# Fitting a nanobody to an aldolase, side chain by side chain

A phenylalanine on a strand of the target, 2-dehydro-3-deoxyphosphogluconate aldolase, offers an aromatic surface in a site made largely of loops. The starting nanobody rested two of its own binding loops, CDR1 and CDR3, against this ring. All structures here were computer-generated, and all effects on binding were predicted from them rather than measured.

Target sequence: MVTLDVHEDMQRIADSGVVAVMRGADADTIIDVADALNEGGVTAYEITADNPDAMDLIREVSASFSDSEAIVGAGTVLDAPTANAAIQAGAEFVVGPNFDEGVIETCNRYGTLVAPGIMTPTEATDAYAAGADFVKVFPASSLGPGHLKSMKGPLPQIPMMPTGGVGLDNAADYIEAGAVVVGAGGALMDDEAIANGEFETITETAREFSRIIDDARDN

Starting nanobody: EVQLVESGGGLVQPGGSLRLSCAASGFTDEIFLEGWFRQAPGQEREFVALIYVDSGRTDYSDSARGRFTISRDNAKNTVYLQMNSLKPEDTGVYFCAAADIYADEDSDDGLYWGQGTQVTVSS

That phenylalanine is the target's F138. Numbering runs sequentially along each chain rather than following an antibody scheme.

## D59->N + E105->L

This variant came out behind the starting design in the prediction. In CDR2, D59 had hydrogen-bonded to target T120, while E105 in CDR3 had formed a salt bridge with target R23. Leucine cannot pair with a charge, which may have mattered, but the variant could not be placed reliably enough to check.

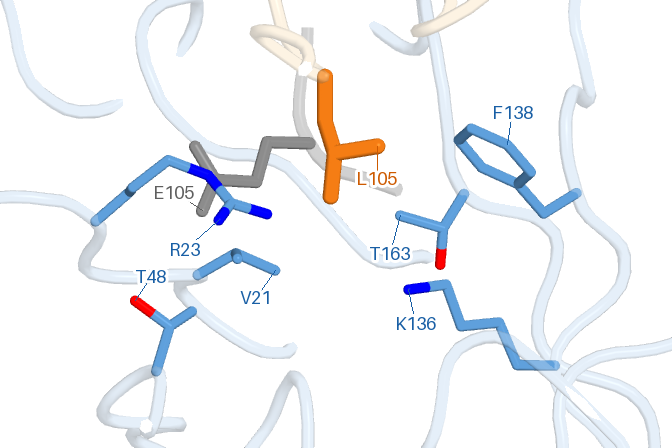
E105->L, with the old side chain in gray, the new one in orange, and target residues including R23, K136 and F138 in blue. These views use one predicted model apiece and draw its polar contacts as dashes; the description keeps to bonds found in a majority of the models.

## F32->D + L33->N + S107->I

By the model, these replacements made the nanobody far less likely to bind. In CDR1, F32 had lain against target P97, N98 and F138, and L33 also touched F138. S107 in CDR3 had only grazed target G165. No dependable structure emerged, but small polar side chains are plausibly poor partners for proline and phenylalanine rings.

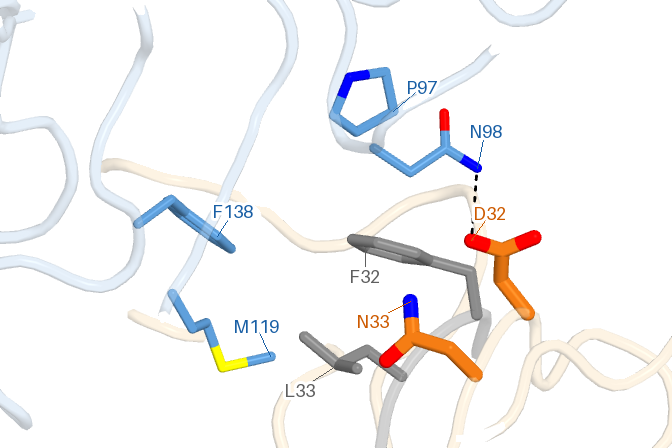
F32->D + L33->N beside target P97, N98, M119 and F138.

## E105->W + D106->H + S107->D

Together, these CDR3 replacements were predicted to stabilize the complex, and the variant became the best design so far. W105 gave up the salt bridge but spread its broad ring over target V21, R23, G185, G186 and D191. D107 reached target G186 and hydrogen-bonded to the backbone of A187, while H106 remained marginal.

The binder's D108 also gained a backbone hydrogen bond with target G165, and its D59 met target T122. A closer fit to the target's glycine-rich loops probably outweighed the lost charge pair.

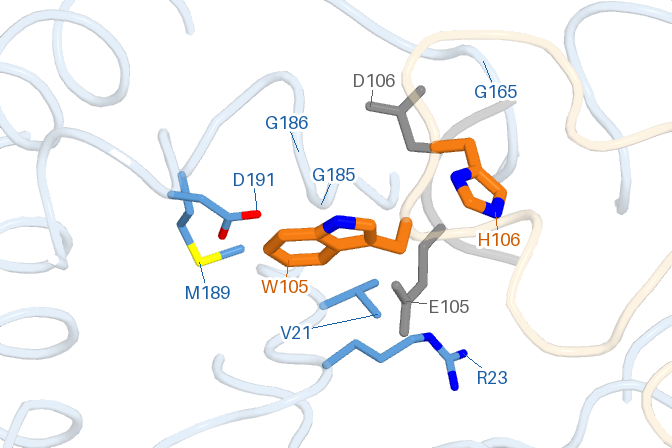
E105->W + D106->H among target V21, R23, G165, G185, G186 and D191.

## F32->T + D59->G + L111->Q

The prediction put this variant far behind the best design so far. The binder's F32 and L111 had covered target P97 and P139, respectively, and D59 had bonded to target T120. The new arrangement was too uncertain to read. Making both proline contacts more polar while deleting a hydrogen-bonding side chain may have weakened all three binding loops at once.

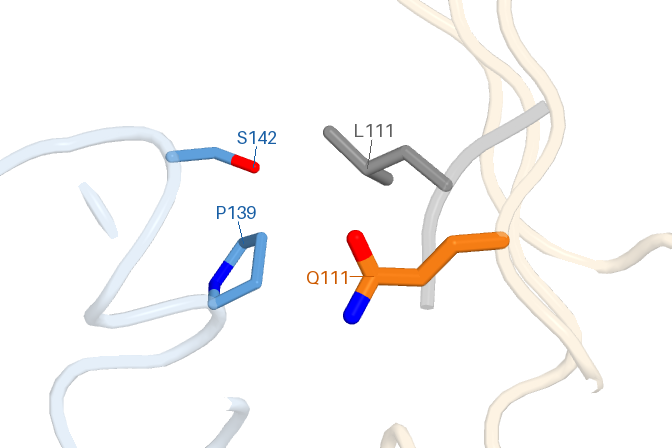
L111->Q next to target P139 and S142.

## R57->H + D59->L + I101->E

This combination was predicted to destabilize the complex severely. In CDR2, R57 had leaned on target F99 and paired with target D126, near D59's bond to target T120. I101 in CDR3 had touched target T76. Histidine is shorter than arginine and mostly neutral, leucine's side chain cannot hydrogen-bond, and glutamate puts charge where a hydrocarbon sat. Without a trustworthy structure, each remained a suspect.

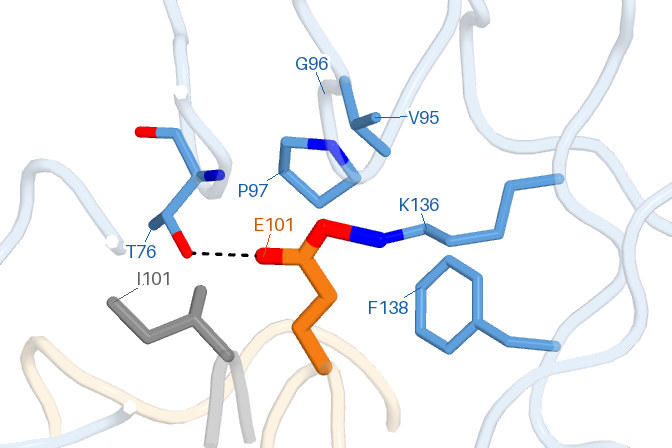
I101->E with target T76, P97, K136 and F138.

## Y52->R + A103->E + H106->D

This variant came out far ahead in the prediction and was carried forward. In CDR2, Y52 had touched target N98 and hydrogen-bonded to target E123. R52 instead formed a salt bridge with E123 and hydrogen bonds to N98 and the backbone of target P97. Arginine's charged, branched tip suits such a cluster of acceptors.

In CDR3, E103 traded alanine's contact with target F138 for a glancing one with R23, and the restored D106 had no lasting partner. R52 thus seemed the likeliest contributor, although it was not tested alone.

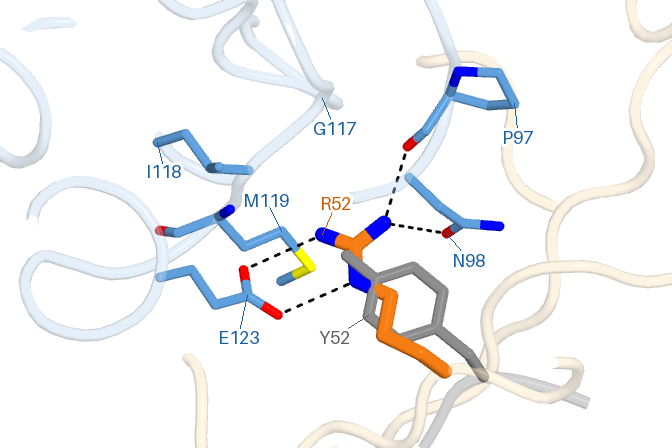
Y52->R amid target P97, N98, M119 and E123.

## T28->V + E34->M

With these CDR1 replacements the nanobody was more likely to bind, by the model, and both were kept. Neither position held a steady target contact before or after, so direct contacts do not explain the result. Elsewhere, the binder's E103 gained salt bridges with target R23 and K136, and framework F37 regained a contact with target L143 lost in the previous step. The effect may have been indirect, through how the loops settled.

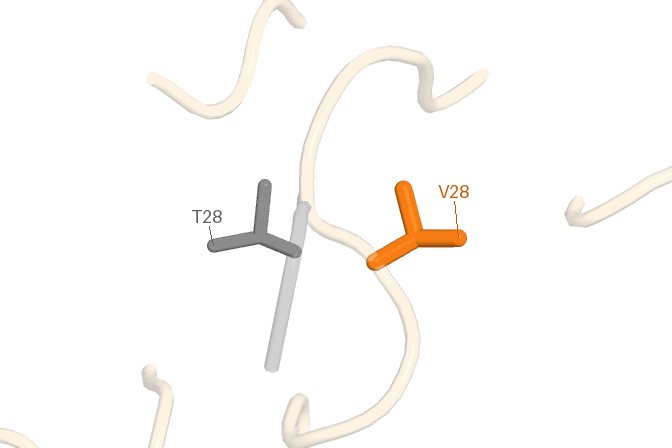
T28->V, with the old binder overlaid on the new pose and no target residue near enough to draw.

## D59->N + D109->T

A large destabilization of the complex was predicted for this pair. N59 touched target M119 and T120 but lacked aspartate's hydrogen bond to T120. In CDR3, T109 only skimmed the surface where D109 had bonded to target S142. Framework F37 and F47 also lost contacts with target L143, M119 and T120. Carboxylates accept hydrogen bonds well from hydroxyl groups, and these bonds may have helped seat the framework.

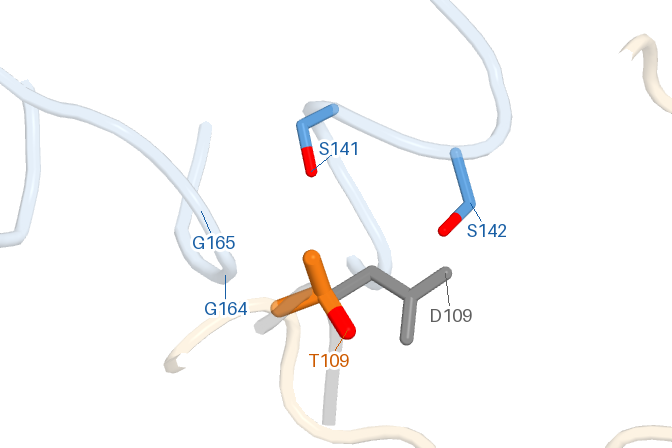
D109->T near target S141, S142, G164 and G165.

## F32->M + R52->L

The model rated this variant much less likely to bind. The binder's F32 had rested on target P97 and F138, and R52 had linked target P97, N98 and E123. No reliable placement was found, but leucine can make none of arginine's side-chain bonds, and flexible methionine may substitute poorly for a flat ring.

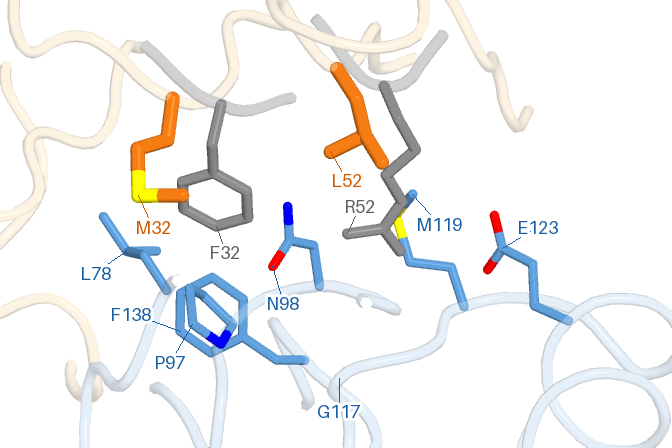
R52->L + F32->M with target P97, N98, E123 and F138.

## R57->K + D59->S + E103->K

These replacements fell far behind in the prediction. K57 preserved the salt bridge to target D126 but lost arginine's contact with F99. S59 hardly reached target T120, and framework F37 and F47 again lost contacts. K103 found no steady partner where glutamate had paired with target R23 and K136, plausibly because those positive residues repelled it.

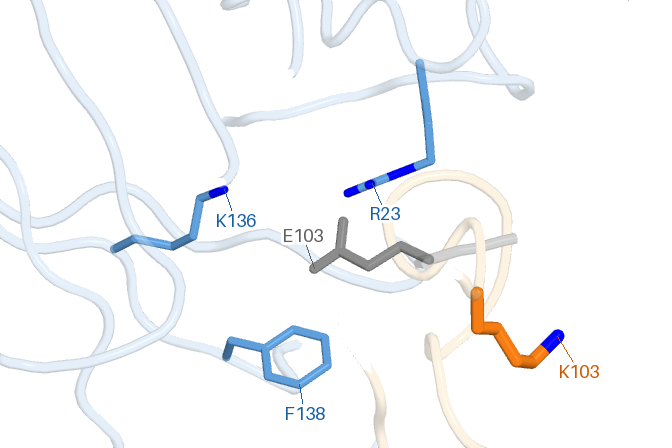
E103->K alongside target R23, K136 and F138.

## R52->Y + W105->D + D107->S

This variant was predicted to destabilize the complex greatly. Y52 still hydrogen-bonded to target E123, but arginine's salt bridge and its bonds to target P97 and N98 were gone. D105 bonded to the backbone of target G185 and G186 while giving up tryptophan's packing against R23 and G24. S107 lost what had become a faint contact. The new hydrogen bonds apparently could not cover the combined losses.

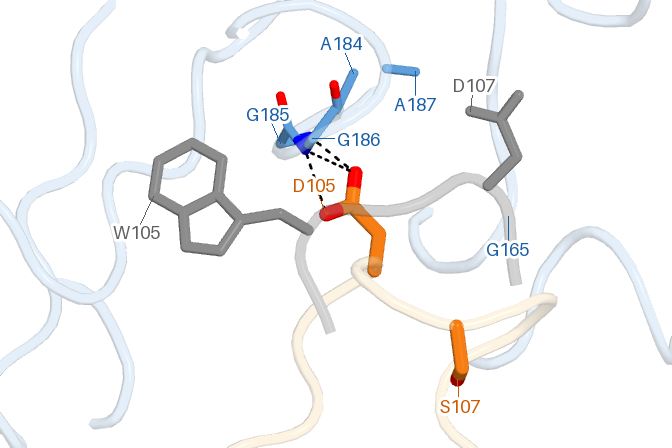
W105->D + D107->S near target G165, G185, G186 and A187, with the old binder overlaid on the new pose.

## F32->Y + I101->L + L111->V

The prediction came out about level, and the best design so far stayed unchanged. Y32 retained target P97 but not F138. L101 kept a backbone bond to target R23 and contact with L78, exchanging T76 for P97, while V111 still covered target P139. These conservative replacements seem to have preserved enough aromatic and hydrophobic character.

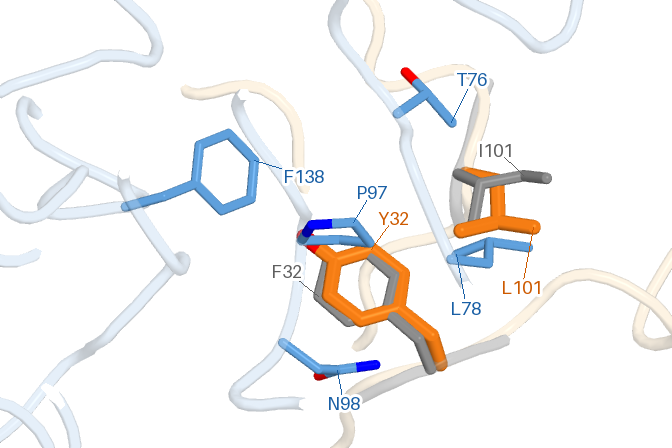
I101->L + F32->Y beside target T76, L78, P97 and F138.

## R52->P + D107->E + G110->S

Binding became far less likely with this set, by the model. In CDR3, D107 and G110 had only brushed the target, whereas R52 had been bonded to target P97, N98 and E123. Proline cannot supply those bonds and restricts the backbone, making it the natural suspect. The modelled structure was inconclusive, however, and replacing a glycine could also have reshaped CDR3.

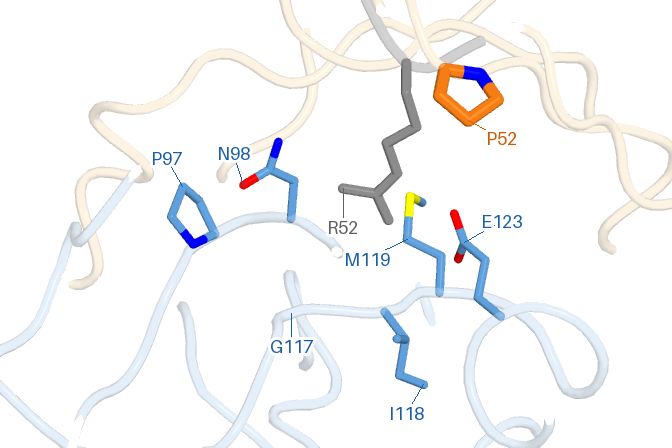
R52->P with target P97, N98, M119 and E123.

## F32->W + L111->Y

This pair finished far behind in the prediction. W32 touched target L78, P97 and N98 but left F138, and Y111 met target P139 as leucine had. The binder's D54 gained a hydrogen bond to target N98, yet A99 lost target F138, and I101 lost both target L78 and its backbone bond to target R23. The larger rings may have crowded CDR3 out of position.

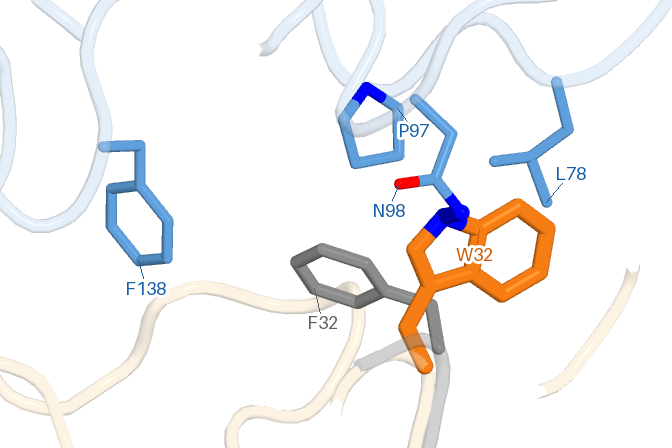
F32->W against target L78, P97, N98 and F138.

## The resulting design and what the target wants

The overall best design carried T28->V + E34->M + Y52->R + A103->E + E105->W + S107->D. It came out far ahead of the start in the prediction, with a confidently modelled interface.

Final nanobody: EVQLVESGGGLVQPGGSLRLSCAASGFVDEIFLMGWFRQAPGQEREFVALIRVDSGRTDYSDSARGRFTISRDNAKNTVYLQMNSLKPEDTGVYFCAAADIYEDWDDDDGLYWGQGTQVTVSS

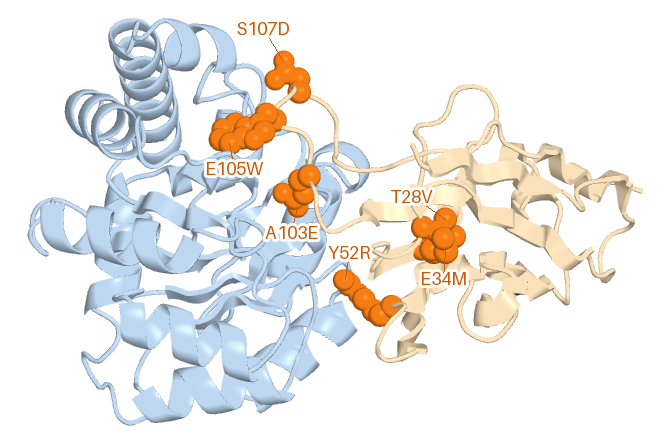
The whole final complex, with the target in pale blue, the binder in pale orange and side chains that differ from the start as orange spheres.

The predictions favored matching charge patch by patch: binder arginines at 52 and 57 facing target E123 and D126, and glutamate at 103 facing target R23 and K136. They also favored binder aspartates at 59 and 109 for the hydroxyls of target T120 and S142. Every variant that replaced D59 fell behind, though always with other replacements alongside.

For packing, the preferred binder had a moderately sized aromatic at 32 against target P97 and F138, tryptophan at 105 beside target R23, and aliphatic side chains at 101 and 111 for target L78 and P139. Its L33, F37, F47 and L50 covered the hydrophobic patch around target M119 and L143.

Since no replacement was tested alone, the warnings are inferences. The predictions argued against giving the binder small polar residues at its packing positions, bulkier rings at 32 and 111, a positive charge at 103, or an uncharged residue at 52.